# Fitting a minibinder to a beta-lactamase hydrolase-like protein

A loop phenylalanine, near a helical valine and leucine, marks this site on a beta-lactamase hydrolase-like protein phosphatase-like domain-containing protein from Betaproteobacteria. All structures and binding effects here are computed, not measured.

Target: MKINKINEEISVSEQINVDDLKIIKDAGFNTIICNRPDNESADQTPQEIIKSAAESVGLNYSFIPIFPGQFTQQAVDEFNEIFLEKENGPIFAYCRTGTRSCTLWALANRDKMSGNEIVEQAKGAGYDLSQLFL

Starting binder, 75 residues: QRRYKHKLTEKDKRRLKRELPQLSENLVTKMSALIEELRQTSSGEEIERIENQMDIVMGFFYYNSQNIFSLLARN

Structure prediction before any mutation:
Amino acid sequence: MKINKINEEISVSEQINVDDLKIIKDAGFNTIICNRPDNESADQTPQEIIKSAAESVGLNYSFIPIFPGQFTQQAVDEFNEIFLEKENGPIFAYCRTGTRSCTLWALANRDKMSGNEIVEQAKGAGYDLSQLFL
Amino acid sequence: QRRYKHKLTEKDKRRLKRELPQLSENLVTKMSALIEELRQTSSGEEIERIENQMDIVMGFFYYNSQNIFSLLARN
């Protein structure tokens, strides 16, 4: 499992498994956000199993599923509510590749950061979001 | 129809006029280019990269158009 750091407040990742939650907690994260709907792949760990494992090591957990290509205002609003509480950070968000999690972060911050800042921070994490702002 | 008009701001009207045509042109242009890239590649890694870019492009269109469509689609 690779931790792709966007900034001091959030990192994103591909699909995680139960064994990853202790590593994530020990890395200093306080909240897991699952952006992946269940049943996208046969080998995908269900979100309820990740939730239970996260809570067992003292991580907060939120399920904000993003179907491919379908970013809703509701998902952005739910994401922003988590960020309003500073004690929820740092945040670890995941989907299949991290792309949806990174894109959700970008959409949630589009009125708070310049498009250039968002694209550069995403690039530093390994994600090309240039298409969002062209 | 009259209720819909009471909830549309001048900012919303300007957004409809400006953004919806631009969003549609952007979607068609970007998706066509990505579909052509996908057709030209056989690498699993490149297919995944292109699919992620298609998700981003579709997500941009979907997200930015929702407020416009919800204003038009009210009862």
């Amino acid at each position: 499992m690779k931790i792709n750091k966007i900034n001091e407040e959030i990192s994103v990742s591909e699909q995680i498994n139960v064994d990853d939650l202790k590593i994530i907690k020990d890395a200093g994260f306080n909240t897991i956000i699952c952006n992946r709907p269940d049943n996208e792949s046969a080998d995908q760990t269900p979100q309820e199993i990740i939730k239970s494992a996260a809570e067992s090591v003292g991580l907060n957990y939120s399920f904000i599923p993003i179907f491919p290509g379908q970013f809703t205002q509701q998902a952005v609003d739910e994401f922003n509510e988590i960020f309003l509480e500073k004690e929820n950070g740092p945040i670890f968000a995941y989907c299949r590749t991290g792309t949806r999690s990174c894109t959700l972060w970008a959409l949630a911050n589009r009125d708070k950061m310049s498009g250039n800042e968002i694209v550069e921070q995403a690039k530093g994490a390994g994600y090309d979001l240039s298409q969002l702002f062209l | 129809q009259r209720r819909y008009k009471h909830k549309l701001t001048e900012k919303d009207k300007r957004r409809l006029k400006r953004e919806l045509p631009q969003l549609s042109e952007n979607l068609v242009t970007k998706m066509s280019a990505l579909i052509e890239e996908l057709r030209q590649t056989s690498s699993g890694e490149e297919i995944e990269r292109i699919e992620n870019q298609m998700d981003i492009v579709m997500g941009f269109f979907y997200y930015n158009s929702q407020n416009i469509f919800s204003l038009l689609a009210r009862n």

That phenylalanine is F71, and the binder faces it and the surrounding surface mainly with its second helix. Below, residues numbered up to 66 are the binder's and higher numbers are the target's. Each design is compared with the template, the best design so far.

## The Q131 edge and the F71 patch

Q: What does N26H do in the binder's first helix?

A: Predicted affinity is essentially unchanged, and the template stays. N26 has no lasting target contact, whereas histidine touches L134 and hydrogen-bonds to the Q131 backbone. K30 loses its bond to that backbone, so the changes may cancel.

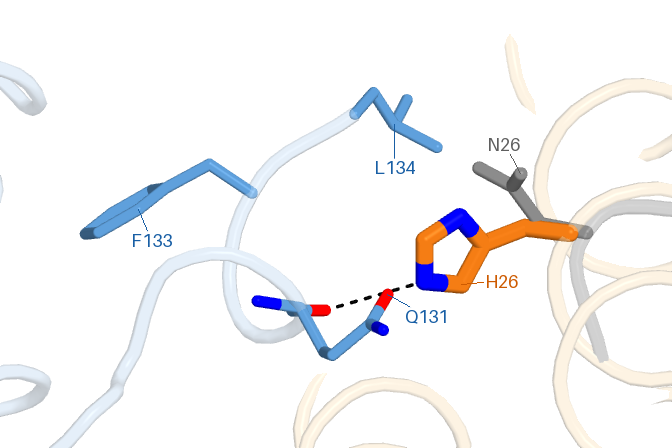
N26H near Q131, F133 and L134, with the old side chain gray, the new one orange and target residues blue. Here and below, any dashes link polar atoms that lie close in one sampled model; the discussion ignores those that don't recur across predictions.

Q: How does Y62I fare in the second helix?

A: It brings a large predicted loss. Y62 lies against Q70 and F71, but with isoleucine the binder cannot be placed reliably. The broad ring may provide support that a shorter, branched side chain cannot.

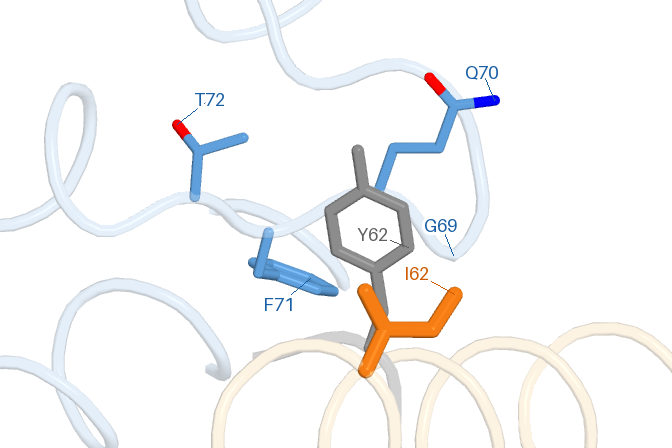
Y62I beside G69, Q70, F71 and T72.

Q: And the same substitution next door, Y63I?

A: This design is predicted to bind better and becomes the template. Y63 contacts F71, T72, Q73, V76 and L107, hydrogen-bonding to Q73. Isoleucine instead meets L107, R110, L132 and F133, a largely hydrophobic surface.

The binder shifts: Y62 takes over the former Y63 site, E51 forms a salt bridge with R96, and D55 leaves P68 for R100. The gain probably reflects this whole rearrangement.

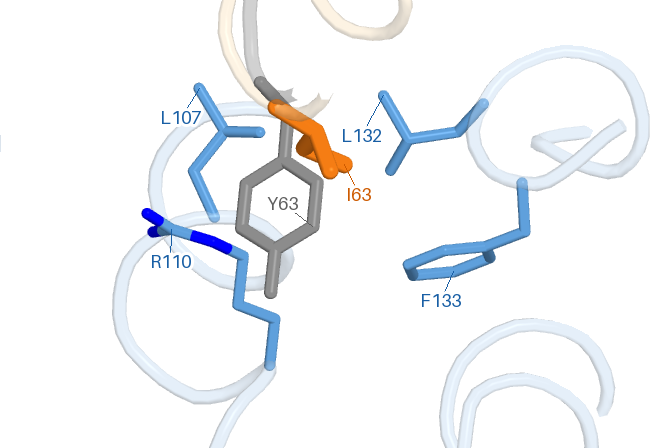
Y63I with L107, R110, L132 and F133, the old binder overlaid on the new pose.

## The middle of the binding helix

Q: What follows from combining D55F and I63L?

A: Predicted affinity decreases. Leucine keeps isoleucine's partners. F55 rests against P68 and R100, but gives up aspartate's salt bridge to R100 and hydrogen bond to the G69 backbone. Those losses are a plausible cause, though neither mutation is isolated.

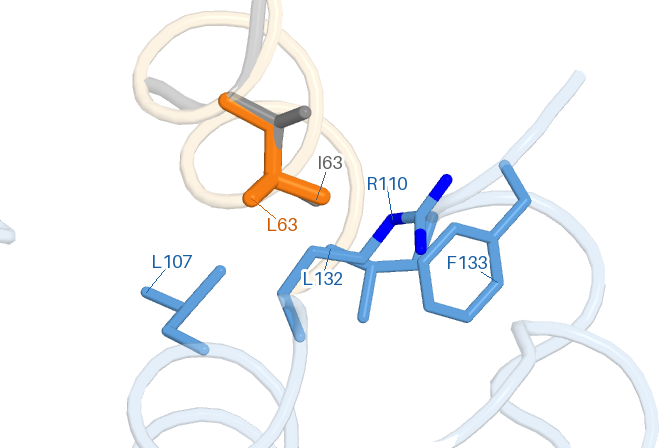
I63L among L107, R110, L132 and F133.

Q: What if D55F is paired with E48K?

A: Again, the design is expected to be a weaker binder. K48 still touches R96 and T97 but cannot form glutamate's salt bridge with R96, and F55 sheds the same polar bonds as before. As the shared mutation, D55F is the natural suspect.

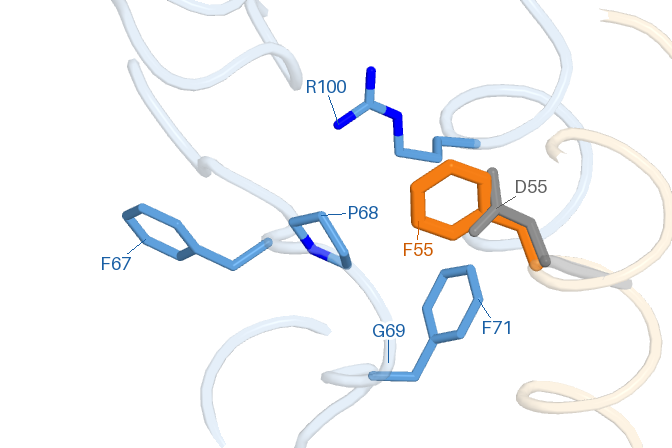
D55F near P68, G69, F71 and R100.

Q: What is the effect of F60N?

A: It gives a predicted gain and is carried forward. F60 leans on L132 and L134 at the end of the target chain. Asparagine keeps the L132 contact and hydrogen-bonds to the backbone of both leucines. Its amide apparently satisfies backbone groups that a phenyl ring can only cover.

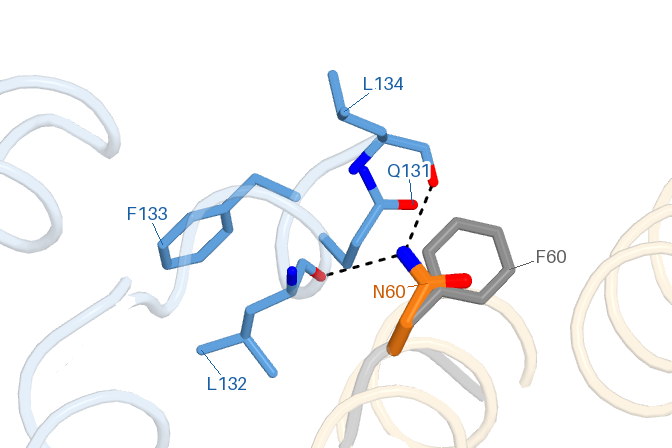
F60N beside Q131, L132, F133 and L134.

## The R96 loop and the hydrophobic surface

Q: Does E48D change anything?

A: It is predicted to be tolerated, without benefit, so E48 stays. The shorter acid keeps the R96 salt bridge and loses touch with T97, a contact that seems dispensable.

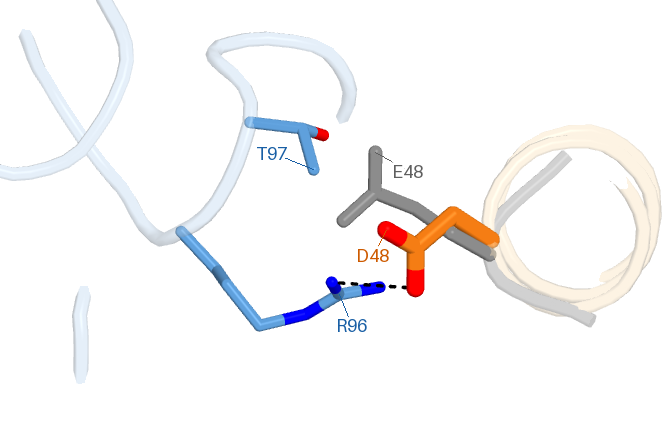
E48D facing R96 and T97.

Q: How does Y62N compare with the template?

A: It is predicted to bind far worse. Tyrosine spans F71, T72, Q73, V76 and L107 and hydrogen-bonds to Q73, whereas asparagine manages only a bond to the G69 backbone. N52 also loses T97. Together with Y62I, this suggests that position 62 needs a large ring.

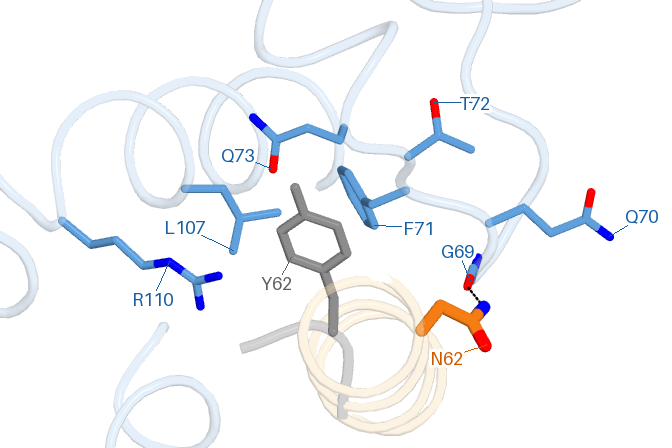
Y62N near G69, F71, T72, Q73 and L107.

Q: What about K30R with N52A?

A: The pair is predicted to be damaging. R30 keeps lysine's hydrogen bond to the Q131 backbone and adds one to its side chain. A52 still touches T99 but lacks asparagine's hydrogen bonds to T97 and T99, and E48 slips off T97. Losing those bonds may outweigh whatever arginine adds.

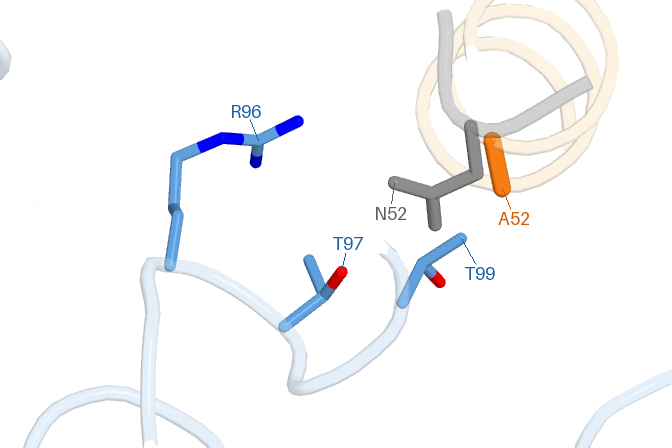
N52A beside R96, T97 and T99.

Q: How do E48R and I63F behave together?

A: They produce a predicted loss. R48 replaces the salt bridge with a positive charge near the positive R96. F63 leaves L132 and F133 for the F71 patch that Y62 occupies in the template, and D55 loses its G69 bond and R100 contact. Repulsion, rearrangement or both could be responsible.

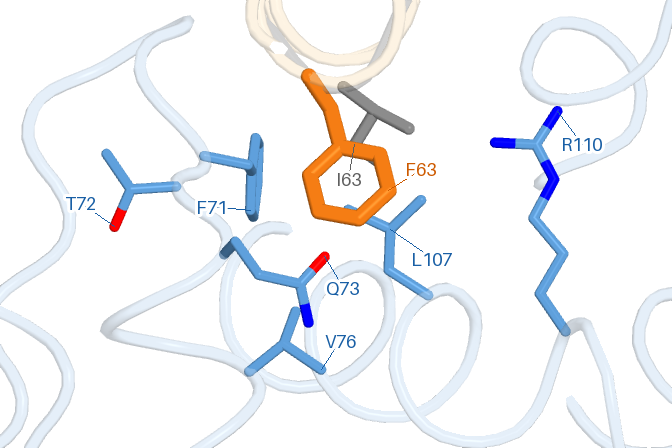
I63F with F71, T72, Q73, V76, L107 and R110, the old binder overlaid on the new pose.

Q: What happens with I56V plus Y62F?

A: Predicted affinity increases, and both mutations enter the template. V56 keeps L129, Q131 and L132 while releasing T99. F62 covers the same patch as tyrosine without the Q73 hydrogen bond, so the hydroxyl appears unnecessary. The contacts do not reveal which mutation helps, or why.

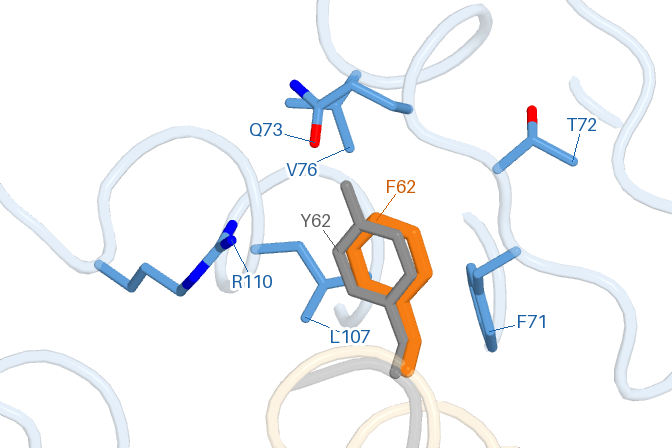
Y62F against F71, T72, Q73, V76 and L107.

## The threonines and the R110 side

Q: What does N52H do?

A: It is predicted to be severely damaging. Like asparagine in this template, histidine hydrogen-bonds to T97 and touches both T97 and T99. However, E48 loses contact with T97, and D55 with R100. The bulkier ring may unsettle its neighbors, though the contacts hardly explain so large an effect.

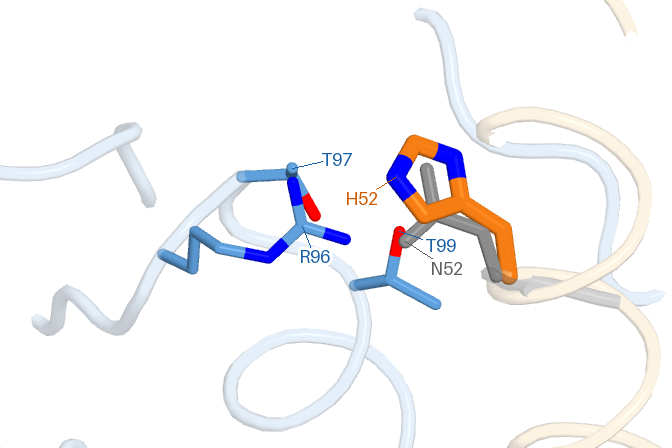
N52H beside R96, T97 and T99.

Q: What comes of restoring tyrosine with I63Y?

A: The design is expected to be a much weaker binder. Y63 leaves L132 and F133 for the F71 patch, hydrogen-bonding to Q73 and R110. Meanwhile the E51–R96 salt bridge and the K30–Q131 and D55–G69 hydrogen bonds disappear. As with I63F, a ring here seems to compete with residue 62 and disturb the wider interface.

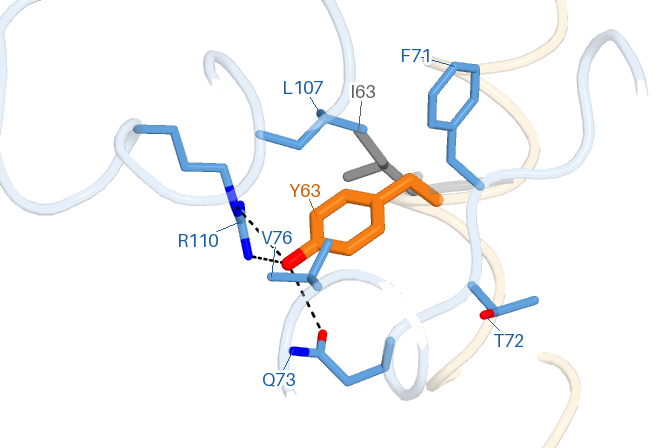
I63Y with F71, Q73, V76, L107 and R110, the old binder overlaid on the new pose.

## The rim around G69, Q73 and R96

Q: How does M58F with Q66L fare?

A: Predicted affinity decreases sharply. F58 sits against G69 as methionine does, and L66, like glutamine, only grazes Q73 and R110. These unchanged contacts leave the loss unexplained.

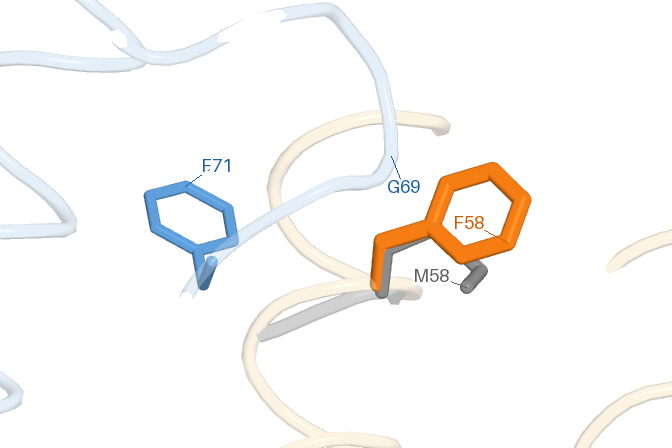
M58F next to G69 and F71.

Q: What is the effect of Q66A alone?

A: No real change in binding is predicted, and Q66 stays. Alanine trades faint contact with Q73 and R110 for faint contact with R110 only. Glutamine seems to contribute little here.

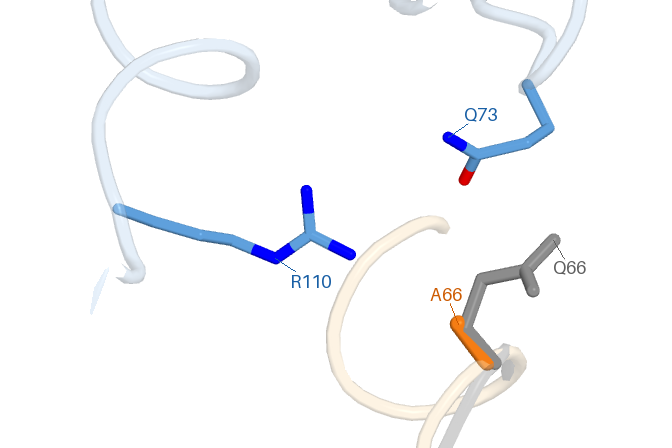
Q66A near Q73 and R110.

Q: And M58L alone?

A: It is predicted to bind worse. Leucine still meets G69, while K30 switches its hydrogen bond from Q131 to the L134 backbone. Flexible, unbranched methionine may fit against the glycine better than leucine or phenylalanine, although the contacts do not establish this.

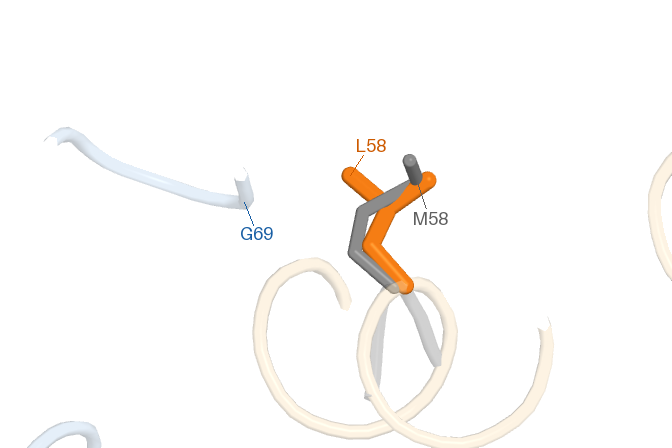
M58L against G69.

Q: What does E48K do by itself?

A: It is predicted to be neutral, so the template stays. Lysine keeps the T97 contact but puts like charge near R96 in place of the salt bridge, while K30 gains a bond to the L134 backbone. This tolerance points toward D55F and I63F as the causes of the earlier paired losses, though those templates differed.

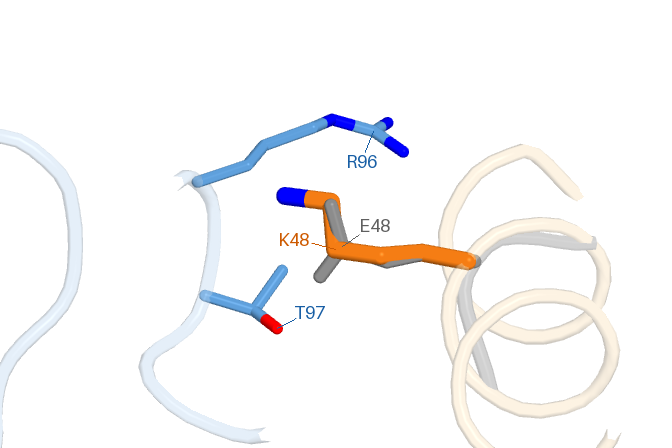
E48K facing R96 and T97.

## What the target wants

The best design carries I56V, F60N, Y62F and Y63I. It is predicted to bind far better than the start, with a confidently modelled interface.

Final binder: QRRYKHKLTEKDKRRLKRELPQLSENLVTKMSALIEELRQTSSGEEIERIENQMDVVMGNFFINSQNIFSLLARN

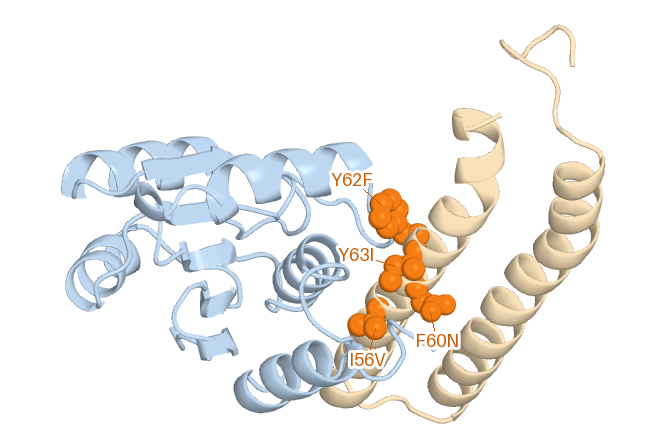
The final complex, with the target pale blue, the binder pale orange and side chains that differ from the start as orange spheres.

The predictions favor an aromatic ring at binder position 62, covering F71, V76 and L107, beside an aliphatic isoleucine at 63 that reaches L132 and F133. Position 60 suits an amide that bonds to the backbone at the target's chain end, and valine at 56 fits against L129 and L132. They also favor keeping N52 by T97 and T99, D55 between G69 and R100, and M58 against G69.

Positions 26, 48 and 66 look more forgiving. The changes to avoid, by these predictions, are removing the ring at 62, adding one at 63, and putting histidine at 52 or leucine at 58. Alanine at 52 and phenylalanine at 55 or 58 are also suspect, though they appear only alongside other mutations.